The target is an FCD domain-containing protein from Micromonosporaceae.

Target sequence: MAGPSAKYVERAGQLTRAIDIGARVLADRPQDRNIVDFGEELKELMKRPPQTVAGLRYLESAFLTYWNEATGRHVDQFWELVAAESLPFTRRNVLADVLARGRINNAAEHEAVVDSLVGAEQEGTIAAEQAVRLSDMVGRYERRGSRG

Starting minibinder sequence: SKEEALDIIFSNFKKMLKKGEDKEPVKEIFEKVVKEFSKNPSEDEENLIAAFQLKFKYLIQKYQ

Predicted structure:
Amino acid sequence: MAGPSAKYVERAGQLTRAIDIGARVLADRPQDRNIVDFGEELKELMKRPPQTVAGLRYLESAFLTYWNEATGRHVDQFWELVAAESLPFTRRNVLADVLARGRINNAAEHEAVVDSLVGAEQEGTIAAEQAVRLSDMVGRYERRGSRG
Amino acid sequence: SKEEALDIIFSNFKKMLKKGEDKEPVKEIFEKVVKEFSKNPSEDEENLIAAFQLKFKYLIQKYQ
């Protein structure tokens, strides 16, 4: 019986290292124990069939959801350590992604844009013109949902 | 896609729980969703469903 592919083993190892970084960053935060436990359960899922690279991406996405949505110094530390270990995970910039595409595609993006738009404009990480475009996209997304 | 559909559903669970809605109706919807998406999944989709179930487990614990 053939084992998992070499590509799977490599990517699973990289995700495992990112999960371990998350656990270290959260070690002094007992309120975040559930995030640590979630990562440990993902490791168990990676050990059992089916072990496909495409399937692994769903586990990777699930893990990174917290680290892309949460804020604080501990989140900045997580991404700094991931980059320092040359792991292939990058911090998502939802505002940049939506601006480049010109459209909000789903509820998660809508929530992220609404939550971050005012702060991003105040901090200068987006221009006033970009903030207007994002506000228009938010309004269009909400009208599509309310008409349905 | 199935992934996009599950993301929308999960976001709705978060909204329902933040409003203080009873967990039992949310759990009932969750069970129906898992049953529907588990009808003959592909290999890759087995992990999608497992990740969804795991995310729900930890979501519901947050609102204990």

All structures and outcomes here are computed, so each verdict rests on a prediction rather than a measurement.

What happens when the binder takes the swaps E43Q, D44E and Y58I in its third helix? Glu43 rests on target Pro50, Asp44 hydrogen-bonds to target Thr52, and binder Tyr58 lies across target Asn34, Asp37 and Phe38 while hydrogen-bonding to Glu41.

Prediction: The variant ranks lower than the start. Gln43 keeps its contact, but Glu44 and Ile58 make neither hydrogen bond. Either loss could contribute to the decline.

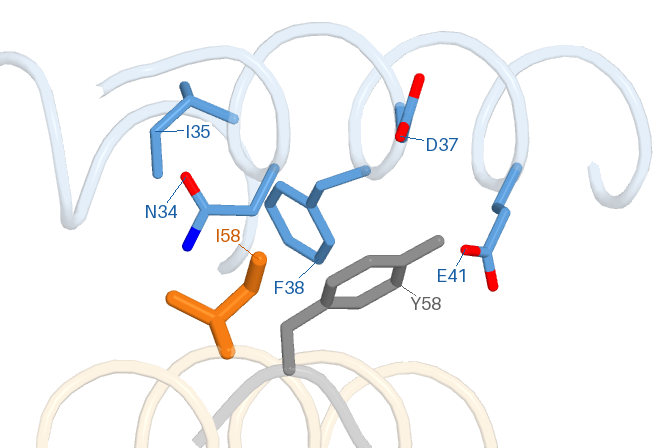
Y58I near target Asn34, Asp37, Phe38 and Glu41, with the old side chain gray, the new one orange and target residues blue. Each close-up shows one of several predicted models, with close polar atoms joined by dashes; the text goes by what most predictions agree on, which may be fewer bonds.

How does the starting design respond to E46A, L48V and A51W? Glu46 touches target Pro50, Leu48 leans on target Tyr58, and Ala51 just grazes target Tyr58, Leu59 and Ala62.

Prediction: Affinity is predicted to decrease sharply, and no reliable bound arrangement emerges. Tryptophan may be too bulky for position 51, although trimming the other two side chains could also matter.

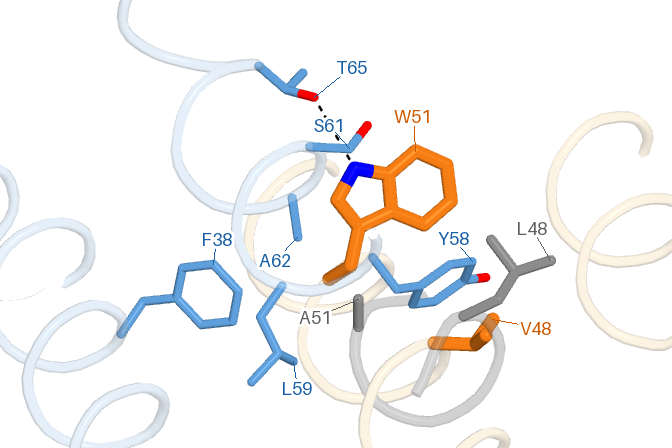
A51W and L48V near target Phe38, Tyr58, Leu59 and Ala62.

What about E43D alone, which shortens the acidic side chain resting on target Pro50?

Prediction: The effect is positive, and this variant becomes the current lead. Asp43 still touches Pro50, while binder Lys18 gains a salt bridge to target Asp115 and binder Asp44 leaves target Gly55. The shorter side chain may let the binder settle a little differently.

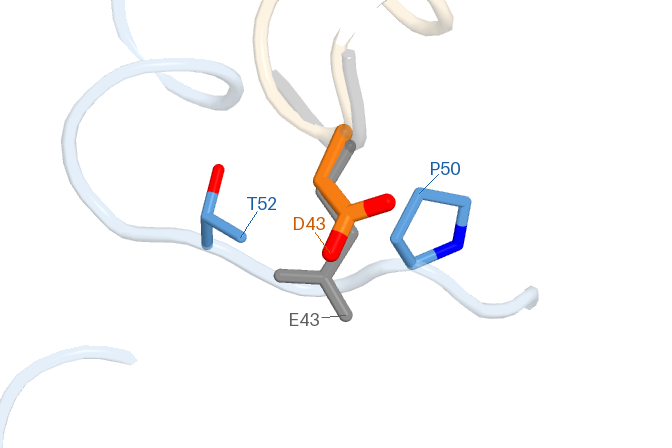
E43D beside target Pro50 and Thr52.

Where do N12D, K14H and N47D rank against the current lead? Asn12 has no lasting target contact, Lys14 in the first helix forms salt bridges with target Glu111 and Asp115, and Asn47 sits against target Gly55 and Leu59.

Prediction: The variant ranks far lower. His14 only brushes Glu111, and Asp47 stays against Gly55 and Leu59. A mostly neutral histidine probably replaces lysine poorly, and a charge beside a nonpolar surface may add to the cost.

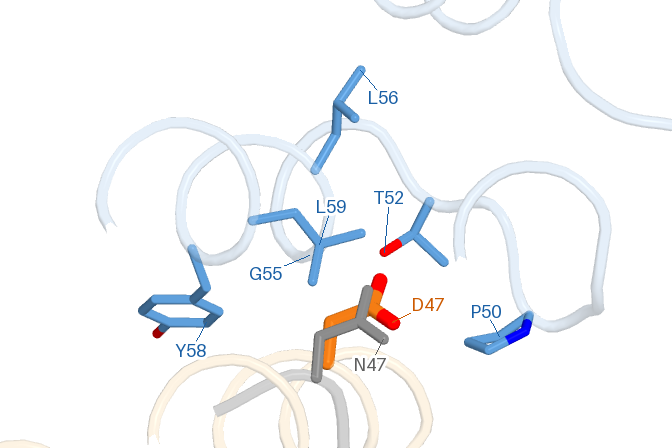
N47D near target Gly55, Tyr58 and Leu59.

What follows from E3L, A50D and Y58R? Glu3 touches target Tyr58, Ala50 meets target Leu45, and the binder's own Tyr58 covers the patch around target Phe38 and Glu41.

Prediction: This is expected to be a much weaker binder, and its placement is uncertain. Putting a charge against Leu45 and removing the aromatic ring at position 58 are both plausible causes.

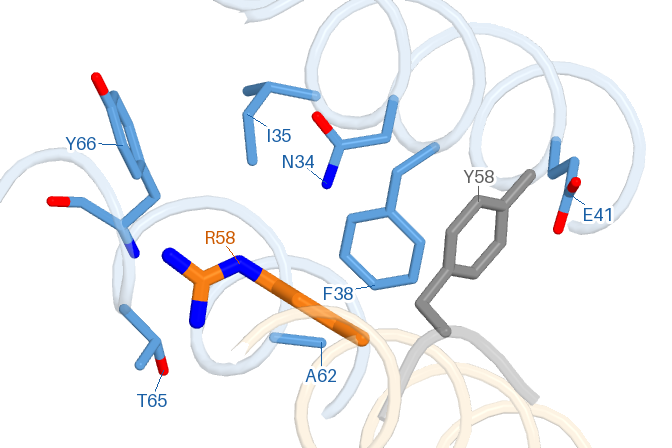
Y58R with target Asn34, Phe38 and Glu41.

How do K55R and Y58F fare? Lys55 lies against target Phe38 and Ala62, and binder Tyr58 hydrogen-bonds to target Glu41.

Prediction: The ranking is essentially unchanged, so the current lead stays. Both new side chains preserve the packing, though Phe58 loses the hydrogen bond. Elsewhere, binder Glu3 pairs with target Arg57, and binder Asn47 bonds to the backbone of target Pro50. The ring at position 58 may matter more than its hydroxyl.

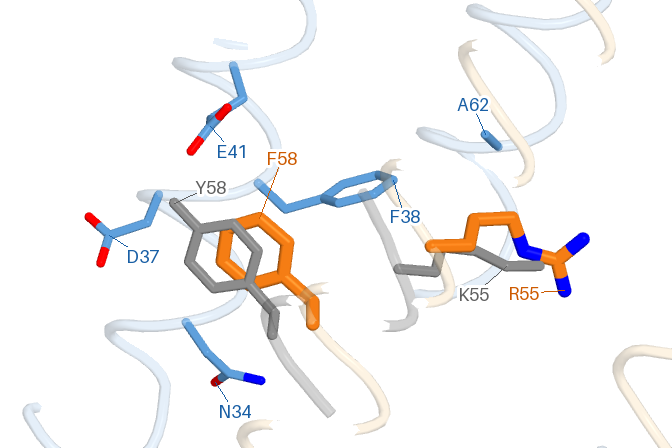
Y58F and K55R near target Phe38, Glu41 and Ala62.

What is the effect of N47D, K57A and Y58L? Asn47 contacts target Gly55 and Leu59, while binder Lys57 and Tyr58 hold target Glu41 through a salt bridge and a hydrogen bond.

Prediction: The effect is strongly negative, and the binder cannot be placed with confidence. Neither alanine nor leucine can make those polar bonds, which may compound any cost of a charge at position 47.

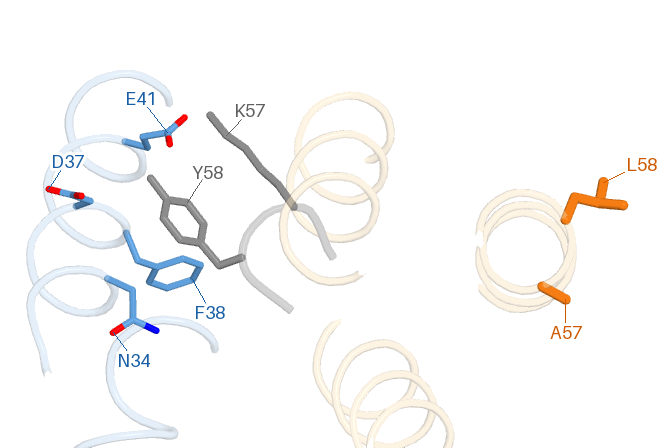
Y58L and K57A, overlaid on the earlier design's pose, near target Phe38 and Glu41.

What do E3A and N12W do in the first helix? Glu3 lies against target Tyr58, whereas Asn12 has no regular partner on the target.

Prediction: The variant ranks lower. Ala3 still touches target Tyr58 and Trp12 finds no partner, so the contacts leave the decline unexplained.

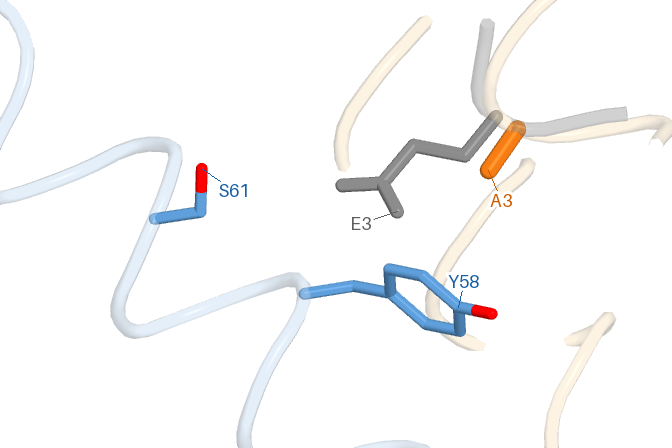
E3A near target Tyr58 and Ser61.

What if the only swap is K57N, at the lysine that pairs with target Glu41?

Prediction: Modelled affinity decreases steeply. Asn57 makes no lasting contact, and neighboring binder Tyr58 slips off target Asp37 and Phe38. Lysine's reach and charge probably help anchor this end of the helix.

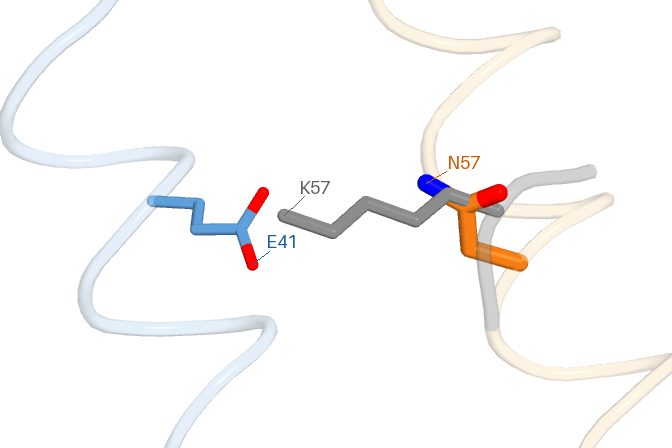
K57N beside target Glu41.

How does a variant with K15R, D43T and L54N compare? Lys15 has no consistent contact, Asp43 touches target Pro50, and Leu54 nestles among target Phe38, Glu41 and Leu42.

Prediction: It ranks far lower, with no dependable binding geometry. A polar asparagine in leucine's largely hydrophobic site is a likely cause, though the three swaps cannot be separated.

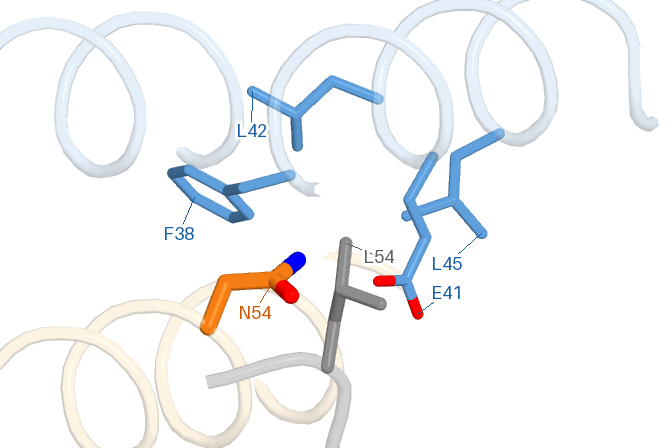
L54N among target Phe38, Glu41, Leu42 and Leu45.

What comes of K14H, D43L and D44Y? Lys14 pairs with target Glu111 and Asp115, Asp43 meets target Pro50, and Asp44 contacts target Thr52 and Ala54.

Prediction: A much weaker binder is expected. The binder shifts, Leu43 and Tyr44 lose hold of the target, and His14 hydrogen-bonds to Glu111 in place of the salt bridges. Loosening both helices together may explain the drop.

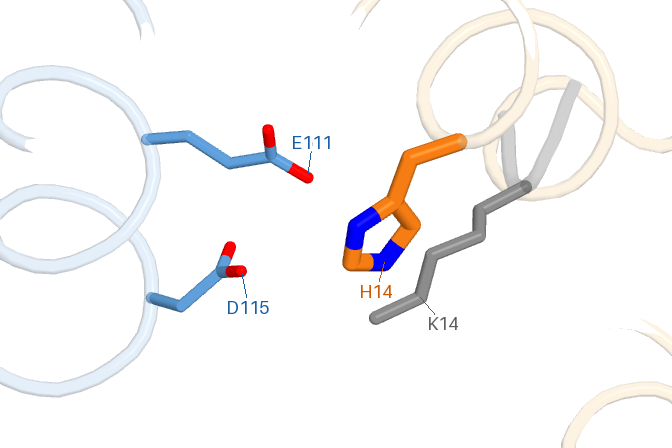
K14H near target Glu111 and Asp115.

What does I8V do, taking one methyl group from a side chain that touches target Ala107?

Prediction: The effect is large and negative. Val8 no longer holds that contact, and binder Lys55 and Tyr58 also lose some packing. The change seems to spread across the interface, though its size is hard to explain.

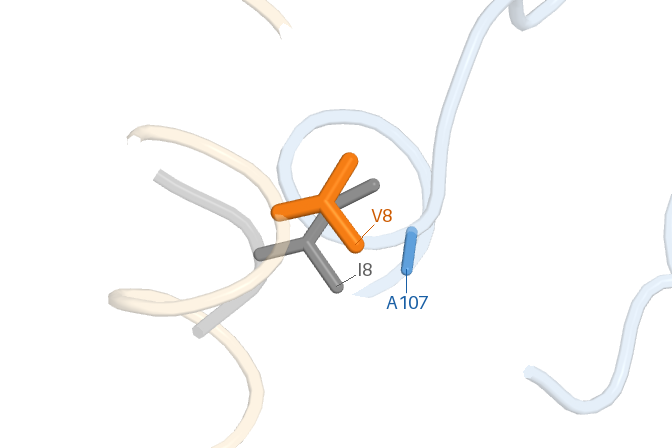
I8V beside target Ala107.

And what of D7E with I8A? Asp7 has no stable target contact, and Ile8 again starts against target Ala107.

Prediction: The variant ranks far lower. Neither new residue engages the target, and binder Lys55 leaves target Phe38. As with valine, a smaller residue at position 8 may alter how the helices sit.

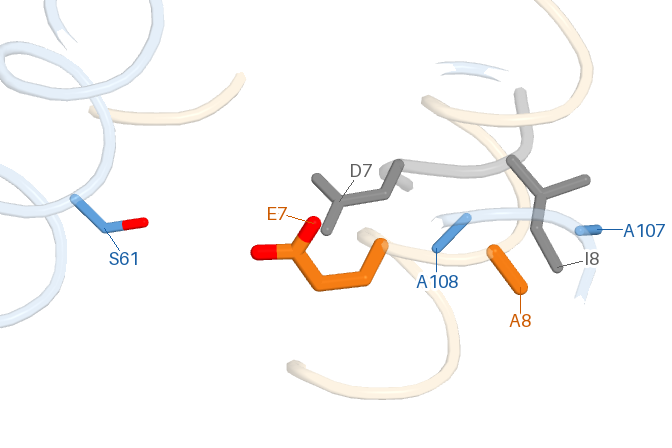
D7E and I8A near target Ser61, Ala107 and Ala108.

How do I8R, E46V and K55R act together? Ile8 touches target Ala107, Glu46 rests on target Pro50, and Lys55 meets target Phe38 and Ala62.

Prediction: Computed affinity increases, and all three swaps enter the current lead. Val46 and Arg55 keep the earlier contacts, while Arg8 has no steady partner, so losing Ala107 cannot alone explain the previous two results. Valine may suit the nonpolar proline better, but no single swap can be credited.

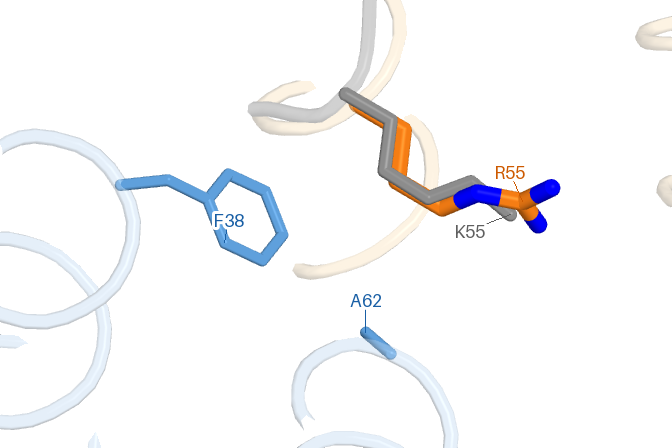
K55R against target Phe38 and Ala62.

What happens with E21V, at a binder loop position without a regular target contact?

Prediction: The variant ranks about level, and the swap is not kept. Val21 also makes no lasting contact, as fits a position outside the interface.

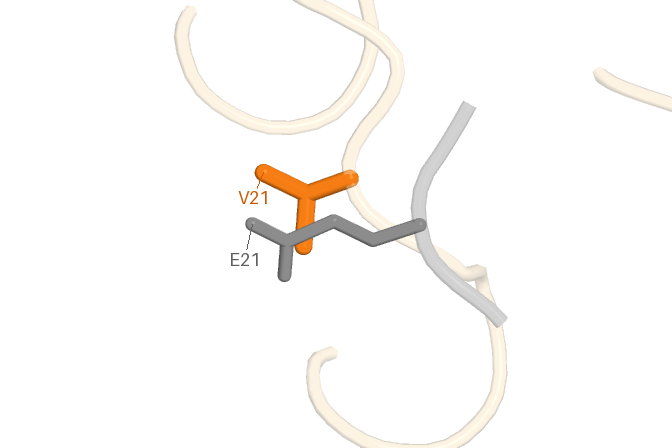
E21V, with no target residue near enough to draw.

Where do D7A and N47G leave the design? Asp7 has no steady partner, and Asn47 sits against target Gly55 and Leu59.

Prediction: This is expected to be a stronger binder, and it becomes the current lead. Gly47 only skims the target, but binder Ala7 and Glu4 now touch target Ala107, Arg8 reaches target Tyr141, and Lys15 pairs with target Glu142. Smaller side chains at one or both positions may let the first helix move closer.

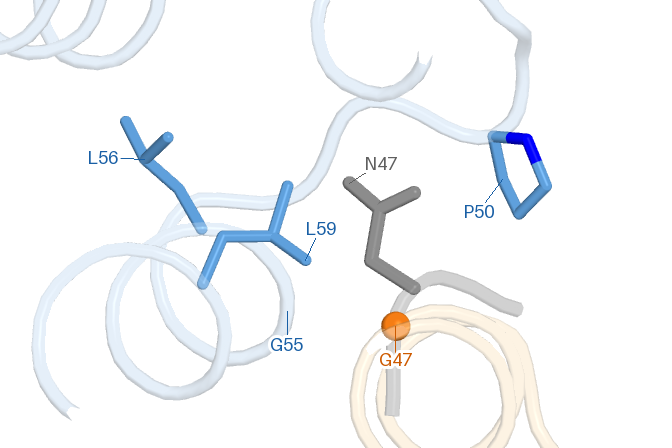
N47G near target Pro50, Gly55 and Leu59.

What results from E4R and R55Q? In the current lead, Glu4 hydrogen-bonds to target Tyr141 and the Ala107 backbone, while Arg55 lies on target Phe38 and Ala62 and forms a salt bridge with Glu111.

Prediction: The variant ranks lower. Arg4 disengages, binder Arg8 loses target Tyr141, and Gln55 keeps the packing without the salt bridge. Lost polar bonds at either site could be responsible.

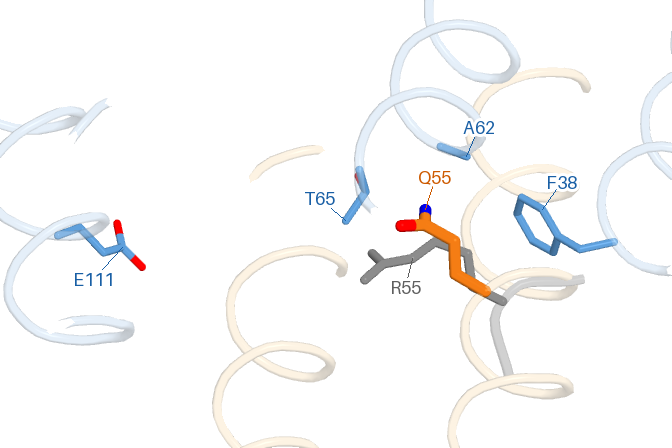
R55Q near target Phe38, Ala62 and Glu111.

How about V46I with R55E? Val46 touches target Pro50, and Arg55 spans target Phe38, Ala62 and Glu111.

Prediction: Expected affinity decreases greatly. Ile46 still meets Pro50, but Glu55 retains only Ala62, and binder Lys14 loses target Asp115. Repulsion between Glu55 and target Glu111 is a plausible reason, although V46I may contribute.

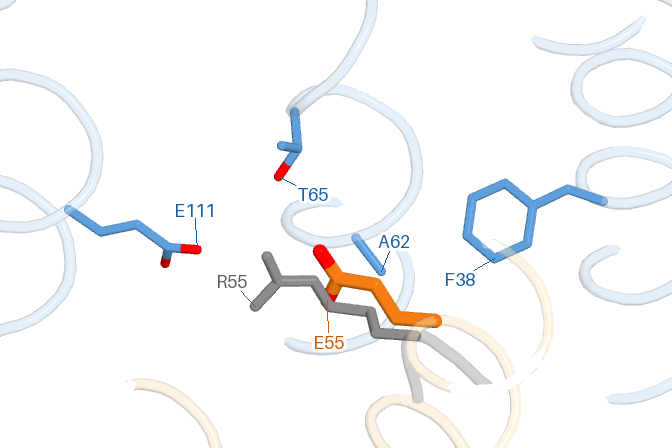
R55E near target Phe38, Ala62 and Glu111.

What do E4M and A51L bring? Glu4 hydrogen-bonds to target Ala107 and Tyr141, and Ala51 rests against target Tyr58.

Prediction: The variant ranks far lower. Leu51 adds contacts with target Leu59 and Ala62, but Met4 touches Tyr141 without hydrogen bonding, and binder Arg8 and Lys15 lose target Tyr141 and Glu142. The missing bonds may be costly, or leucine may prop the surfaces apart.

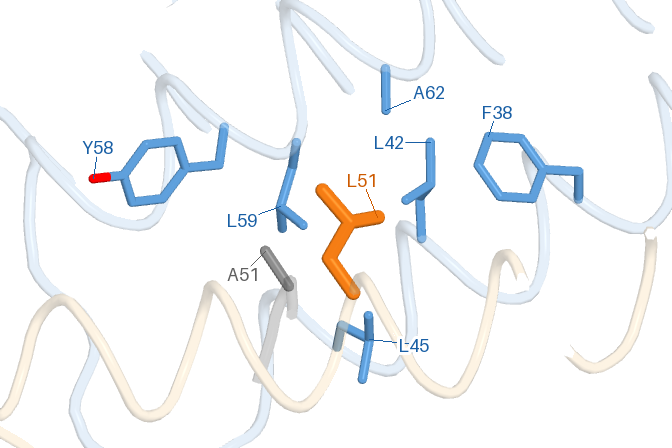
A51L among target Phe38, Tyr58, Leu59 and Ala62.

The best design overall carries D7A, I8R, E43D, E46V, N47G and K55R. It ranks far higher than the start, and its interface is predicted with confidence.

Final sequence: SKEEALARIFSNFKKMLKKGEDKEPVKEIFEKVVKEFSKNPSDDEVGLIAAFQLRFKYLIQKYQ

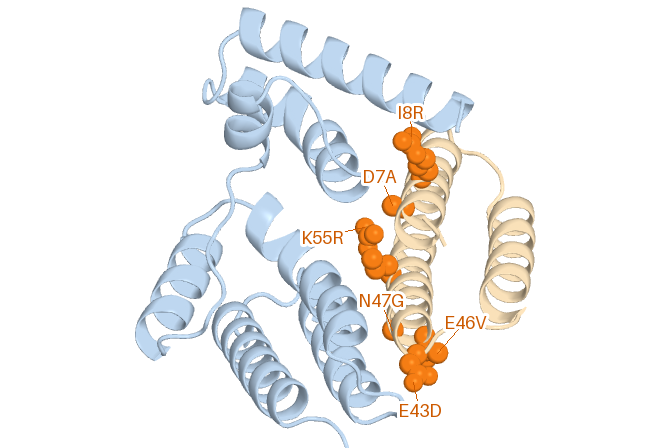
The final complex, with the target pale blue, the binder pale orange and side chains that differ from the start as orange spheres.

Against this target, the predictions favor a third helix that combines hydrophobic packing with well-placed charges. Binder Leu54 and Ala50 cover the patch formed by target Phe38, Leu42 and Leu45, and Leu48 and Ala51 meet target Tyr58. Binder position 58 appears to prefer an aromatic ring, and Lys57 opposite target Glu41 has the support of a single swap. Near target Pro50 and Thr52, the binder does best with the short acids Asp43 and Asp44, accompanied by Val46.

The predictions also favor positive binder residues facing the target's acids: Lys14 and Arg55 near Glu111, with Lys14 also reaching Asp115, and Lys15 near Glu142. Binder Glu4 and a long Arg8 supply hydrogen bonds to target Tyr141, while small residues at binder positions 7, 47 and 51 seem to allow a close fit.

The clearest changes to avoid in the binder are shrinking residue 8 and replacing Lys57 with a short neutral side chain. Variants with combined swaps also argue, less directly, against bulk at 51, polar residues at 50 or 54, acids at 47 or 55, histidine at 14, and giving up Glu4 or the ring at 58.